Tuning a nanobody against a DUF2288 protein

The starting design is a 126-residue nanobody that meets its target, a DUF2288 domain-containing protein from Myxococcota, mainly through its CDR2 loop.

Target sequence: MRETLLASMGPIEFSDIRAHLARGAVILVDPSLDLLEVGEAVARDDKARVGTWIEKGLIGKPTLEQIEAWSKIEGPAWTSLVVQPFVLIREGVTSNEPS

Starting nanobody: DVQLVESGGGLVQAGGSLRLSCAASGFTLSDYNMYWGRQAPGKGREWVSGIWQILDHLAYASSVKGRFTISRDNAKNTLYLQMNNLKPEDTALYYCVKSPGGSIIAPEDIVKFGYWGQGTQVTVSS

Structure prediction before any mutation:
Amino acid sequence: MRETLLASMGPIEFSDIRAHLARGAVILVDPSLDLLEVGEAVARDDKARVGTWIEKGLIGKPTLEQIEAWSKIEGPAWTSLVVQPFVLIREGVTSNEPS
Amino acid sequence: DVQLVESGGGLVQAGGSLRLSCAASGFTLSDYNMYWGRQAPGKGREWVSGIWQILDHLAYASSVKGRFTISRDNAKNTLYLQMNNLKPEDTALYYCVKSPGGSIIAPEDIVKFGYWGQGTQVTVSS
């Protein structure tokens, strides 16, 4: 499972995110979280961990203000991870540096 | 204009059931985290249940878990609260609550910052 999720991980540009937004599939993940760890928890239906993140506002649906701001950015400025039927999105391309 | 109109309250004996409805207008219900809150006589407002935009996530206050069920019907733009095995301590004015637009806020902050409807009275007699 982890290897399959990791293989889906990569940069994404707004035009592709927009398609996923249209079908309601986007989960926005706060930069403080490990995208793969979140993806594994979602895939395992780990309701306790996922629920904690949702209730703290660390994962959720992007706001209209965020989507508008994203629409003005060209190129692959986000990282995606596929956990069907969802696409997890984190701002920033896969980073090798801590903030 | 944002409006939340609660209905379905009433007088019921302990052990009974009620189903509350919240008709939302002025916004699309599924675009927001939505909640039920309540205010018992002489007490402050408290969060009862929430339904989040993502992952079909639902949560309940410990005092109602196992007895209450939150749901929504997006086609009707309506939020529901099914209340079973009601107790006298459930007596309160029950409110539908909309999260603020464009924000991700913990449930406890919704008591302070959420948009609350007019409420529907639920009275549970012993």

Numbering runs sequentially along each chain, with no antibody scheme. The binder's I54 lies against target I54, I59, G60 and K61, while its L55 sits among the hydrophobic target residues I27, V42, I54 and F86. Binder W52, H57 and P107 gather around E55 on a target helix, and binder Q53 rests on target K61.

Nothing here is measured: all structures and binding effects are computational predictions. Each design mutates the parent sequence, meaning the best one so far, and is compared with it.

1. Could G102→F in CDR3 strengthen binding? No, predicted binding stays level. The glycine only grazes target T63, and the phenylalanine does no more despite its large ring.

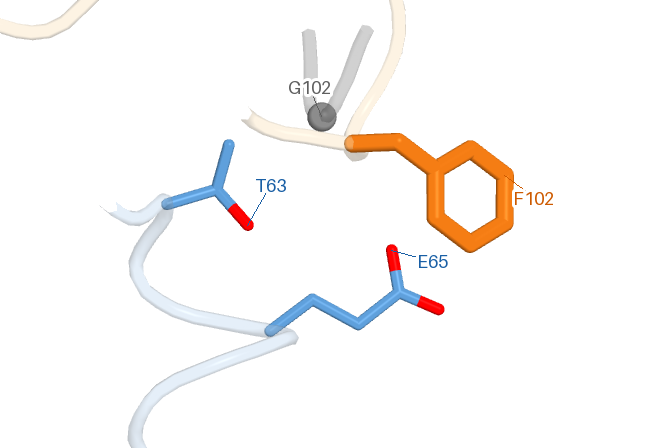
G102→F beside target T63 and E65, with the old side chain in gray, the new in orange and target residues in blue. Here and below, any dashes link polar atoms that lie close in one sampled model; some don't hold up in repeat predictions, and the text doesn't count them.

2. Will the target be held less tightly after H57→T in CDR2? Yes, far less tightly in the prediction. The histidine lies along target G51, I54 and E55 and hydrogen-bonds to E55. With threonine no reliable pose emerges, perhaps because it is too short to do either job.

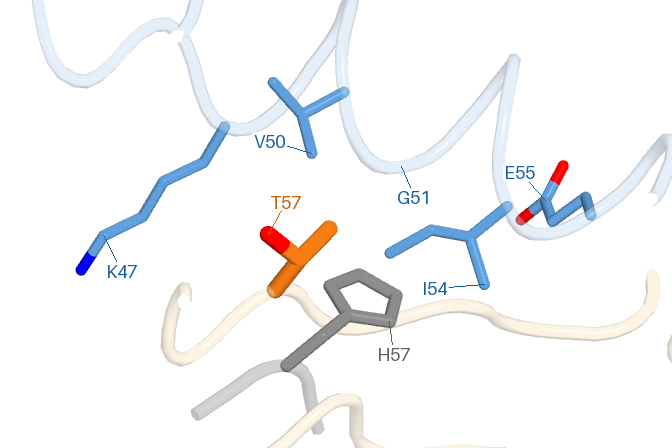
H57→T with target G51, I54 and E55.

3. Is D31→N in CDR1 an improvement or a regression? Neither, as its computed binding is on par. The aspartate just brushes target K61, and the neutral asparagine has no consistent partner, so the charge seems to contribute little.

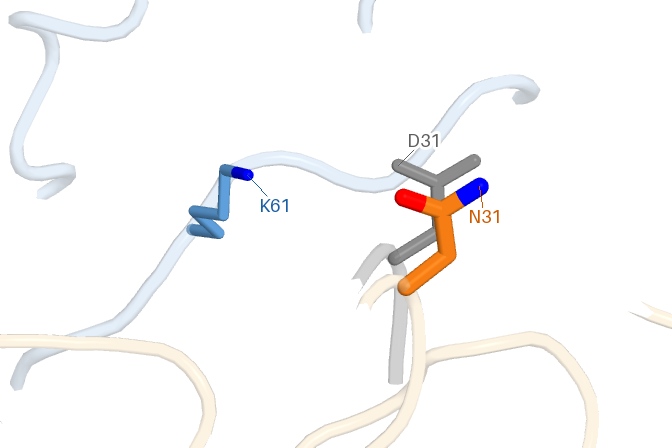
D31→N near target K61.

4. Are I54→V and L55→D together likely to make the binder stickier? No, it is predicted to be far less sticky. The CDR2 pair loses its clear seat on the surface around target I27, I54 and F86, and the binder cannot be placed with confidence. Putting a charge among hydrophobic residues is probably costly, but valine also shortens position 54, and this design cannot separate the two.

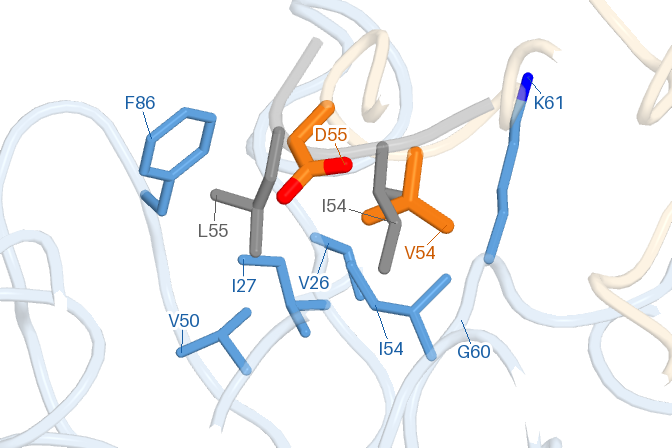
I54→V and L55→D laid onto the earlier design's pose, with target I27, I54 and F86.

5. Should G102→V bind worse than the parent sequence? No, it should bind about the same. Valine settles against target T63 more fully than glycine does, yet the added contact brings no clear gain.

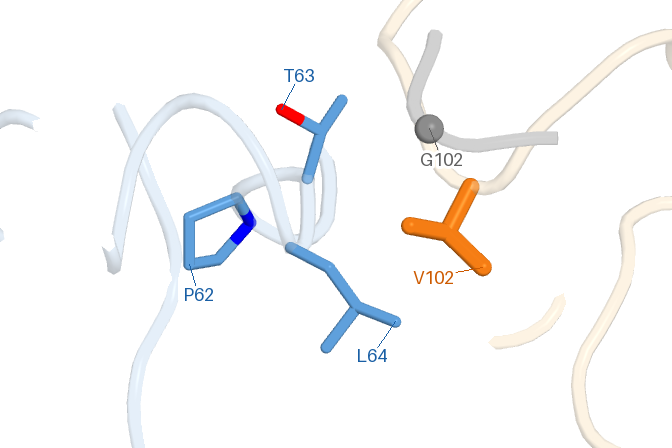
G102→V with target P62, T63 and L64, the old binder laid onto the new pose.

6. Could I54→Y boost affinity? No, it likely reduces it sharply. Isoleucine fits between the target's helical I54 and its I59 to K61 loop, whereas tyrosine leaves the pose uncertain. The ring may be too bulky for that space.

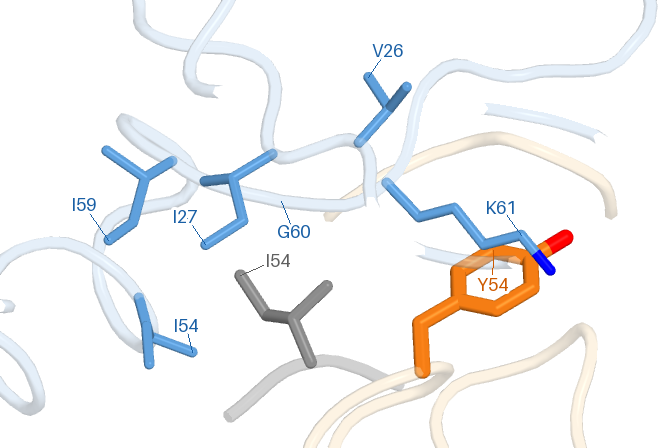
I54→Y laid onto the earlier design's pose, with target I54, I59, G60 and K61.

7. Will L55→F loosen the binder's hold? No, the modelled hold is tighter. Phenylalanine keeps leucine's contacts with target I27, V42 and F86, and trades target I54 for V50. A broader hydrophobic side chain plausibly fills this patch better. This design becomes the parent sequence.

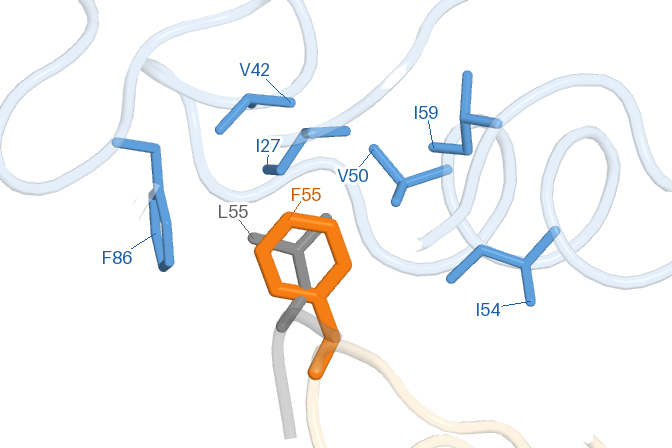
L55→F among target I27, V42, V50 and F86.

8. Is I54→F a step forward or back? A large step back in predicted binding. The isoleucine's fit against target I54, I59, G60 and K61 gives way to no dependable pose. Tyrosine fared the same way, which points to the ring more than the hydroxyl.

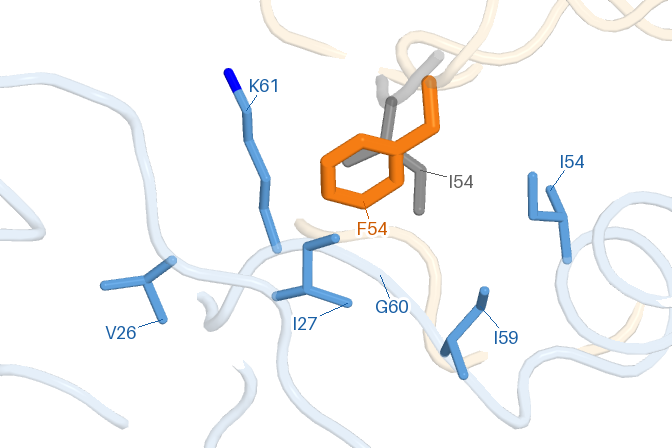
I54→F with target I54, I59, G60 and K61.

9. Is I54→L likely to make the binder stickier? Yes, likely much stickier. Leucine keeps the isoleucine's partners and also reaches I27 on a target strand, although binder F55 loses touch with target V42. The two side chains are the same size, so the gain probably comes from shape: leucine branches farther from the backbone. The mutation is carried forward.

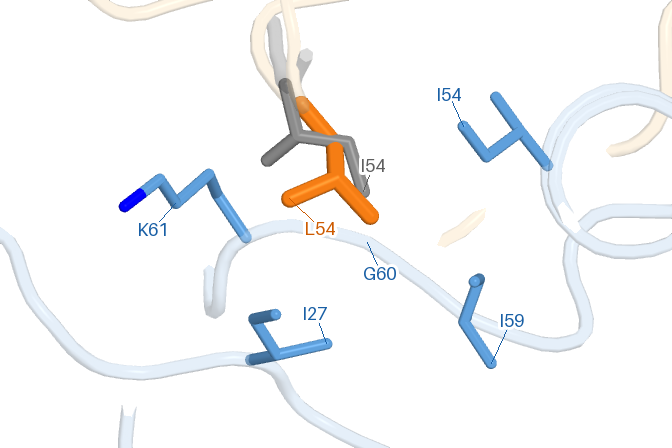
I54→L with target I27, I54, I59, G60 and K61.

10. Should F55→A bind worse than the parent sequence? Yes, it should bind far worse. The ring covers target I27, V50 and F86, and with only a methyl group in its place, no convincing pose is found. Filling this patch appears central to anchoring the binder.

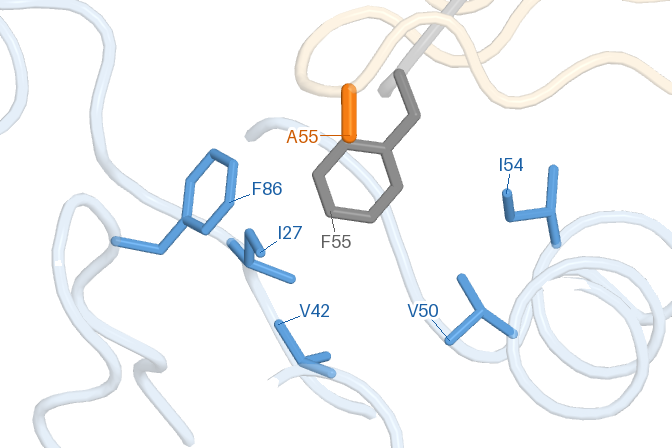
F55→A with target I27, V50 and F86.

11. Could I104→L and P107→V in CDR3 strengthen binding? Yes, they likely do. Leucine retains the isoleucine's contacts with target L28, G57 and G60 and adds I59. Where proline leaned on target E55, valine forms a backbone-to-backbone hydrogen bond with it, plausibly using the amide hydrogen that proline lacks. Binder D31 also comes to rest on target L64. Neither mutation can take the credit alone, and both join the parent sequence.

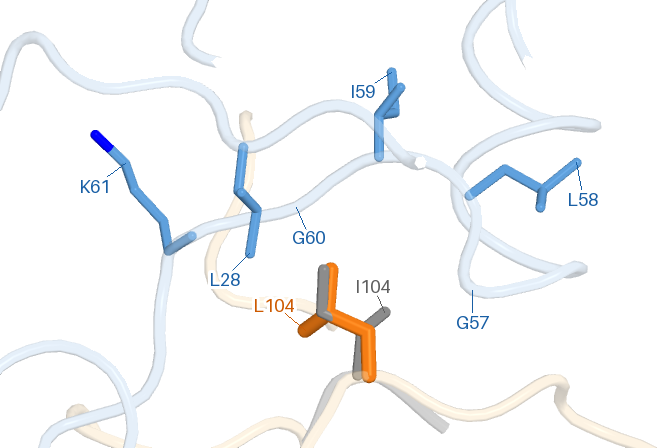
I104→L with target L28, G57, I59 and G60.

12. Will the target be bound less tightly after D31→E? No, about equally tightly in the model. The longer glutamate only skims target L64, and binder W52 loses a hydrogen bond that the parent sequence makes to the backbone of target I54. Neither change seems to matter much here.

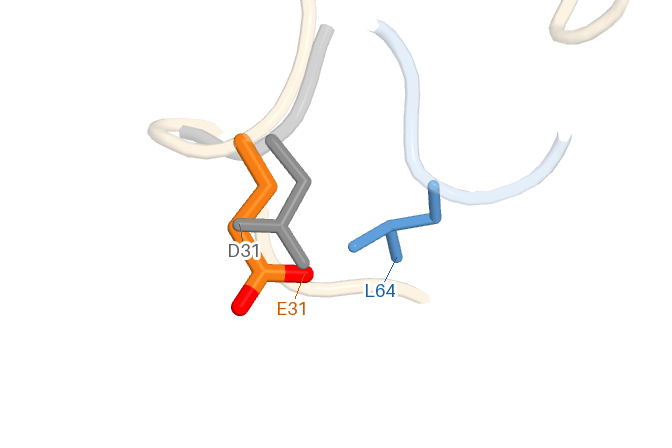
D31→E beside target L64.

13. Is Q53→W in CDR2 an improvement or a regression? A large predicted regression. Glutamine rests on target K61, but with tryptophan the binder adopts a different pose, in which the new residue meets target D45, K47 and V50 and hydrogen-bonds to D45. The bulky ring may not fit the original arrangement.

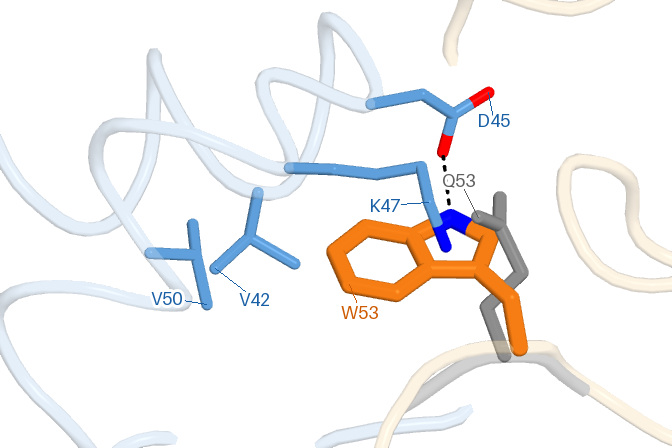
Q53→W with target D45, K47 and V50, the old binder laid onto the new pose.

14. Is W52→I in CDR2 likely to add stickiness? No, it is likely unchanged. Isoleucine still touches target I54, but gives up the tryptophan's hydrogen bond to that residue's backbone and its contact with target E55. Binder D31 also leaves target L64. The contacts don't explain why these losses cost so little.

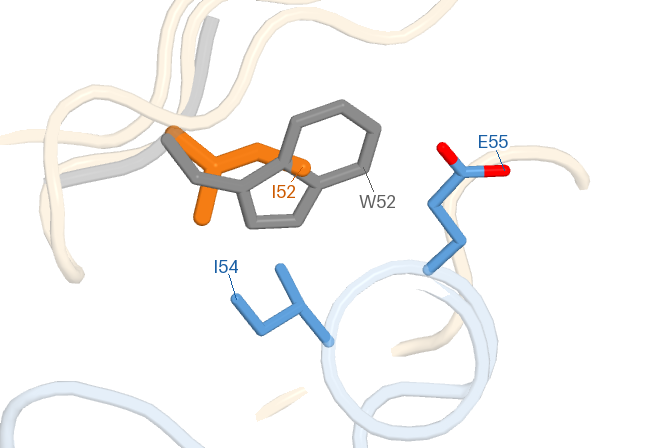
W52→I with target I54 and E55.

15. Should S103→N in CDR3 bind worse than the parent sequence? No, predicted binding is about the same. Serine scarcely reaches target Q66, while asparagine hydrogen-bonds to it, and the backbone of binder G102 bonds to target T63. These gains may be offset as binder D31 and L104 lose target L64 and I59, respectively.

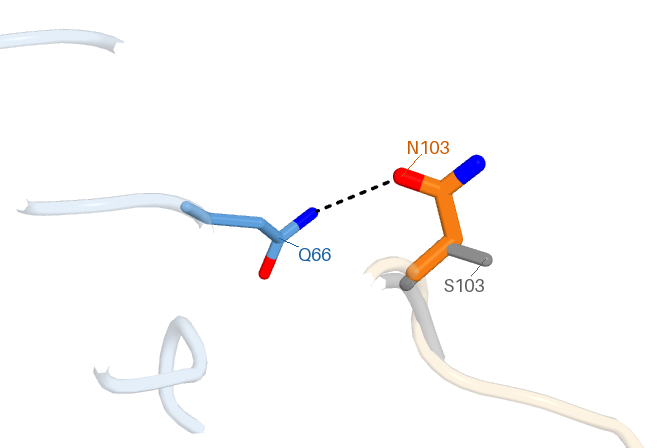
S103→N beside target Q66.

16. Could L54→P boost affinity? No, predicted affinity falls steeply. Proline keeps target I27, I54 and G60 but misses I59, and binder W52 loses its hydrogen bond to the target backbone. Binder D31 swaps target L64 for a salt bridge with K61, and binder F55 and L104 pick up target V42 and L58, without making up the loss. Proline's short, rigid ring may fill the site poorly and strain CDR2.

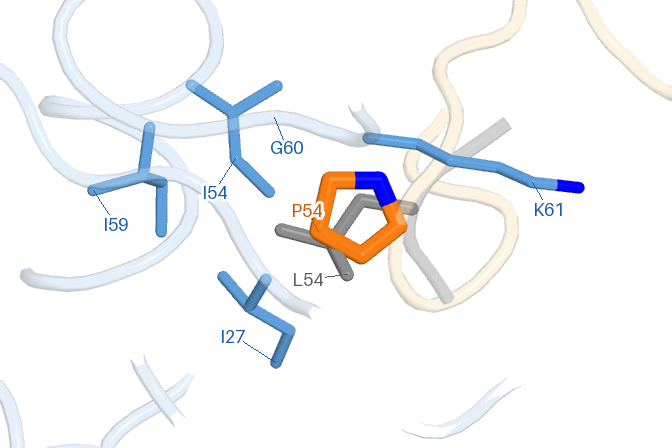
L54→P with target I27, I54, I59, G60 and K61.

17. Will I105→D in CDR3 weaken the binder's hold? Yes, the modelled hold is weaker. Isoleucine lightly touches target E55, K56 and G57, and aspartate adds only a faint contact with target I54. Binder S103 gains target P62 and a hydrogen bond to Q66, and binder L104 gains target D30, but binder W52's bond to the target backbone disappears. A negative charge close to target E55 may be unfavorable.

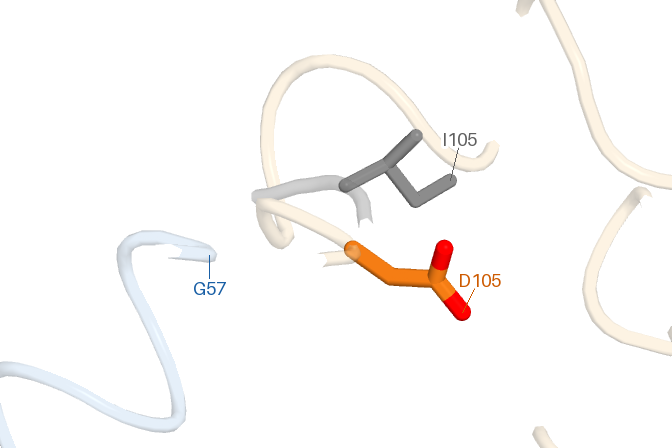
I105→D near target G57.

The best design overall is design 11, which carries I54→L, L55→F, I104→L and P107→V. It is predicted to bind far better than the start, with a confidently modelled interface.

Final nanobody: DVQLVESGGGLVQAGGSLRLSCAASGFTLSDYNMYWGRQAPGKGREWVSGIWQLFDHLAYASSVKGRFTISRDNAKNTLYLQMNNLKPEDTALYYCVKSPGGSLIAVEDIVKFGYWGQGTQVTVSS

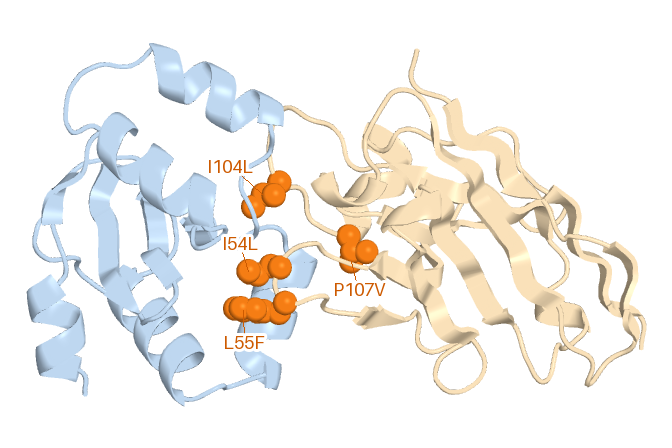
The final complex, with the target in pale blue, the binder in pale orange and side chains that differ from the start as orange spheres.

So what does this target want? The predictions favor a closely fitted hydrophobic pair in CDR2. Binder position 54 does best with leucine, set against target I27, I54, I59 and G60, and position 55 with phenylalanine, against target V50 and F86. Nearby, they favor keeping binder H57, which hydrogen-bonds to target E55, and binder Q53, which rests on target K61. In CDR3, L104 and V107 are favored as a pair, one covering target L28 and the loop around I59, the other bonding to the backbone of target E55.

Binder positions 31, 52, 102 and 103 tolerate the substitutions tried, with no predicted gain. The predictions argue against aromatics or proline at 54, alanine at 55, valine at 54 combined with aspartate at 55, threonine at 57, tryptophan at 53 and aspartate at 105.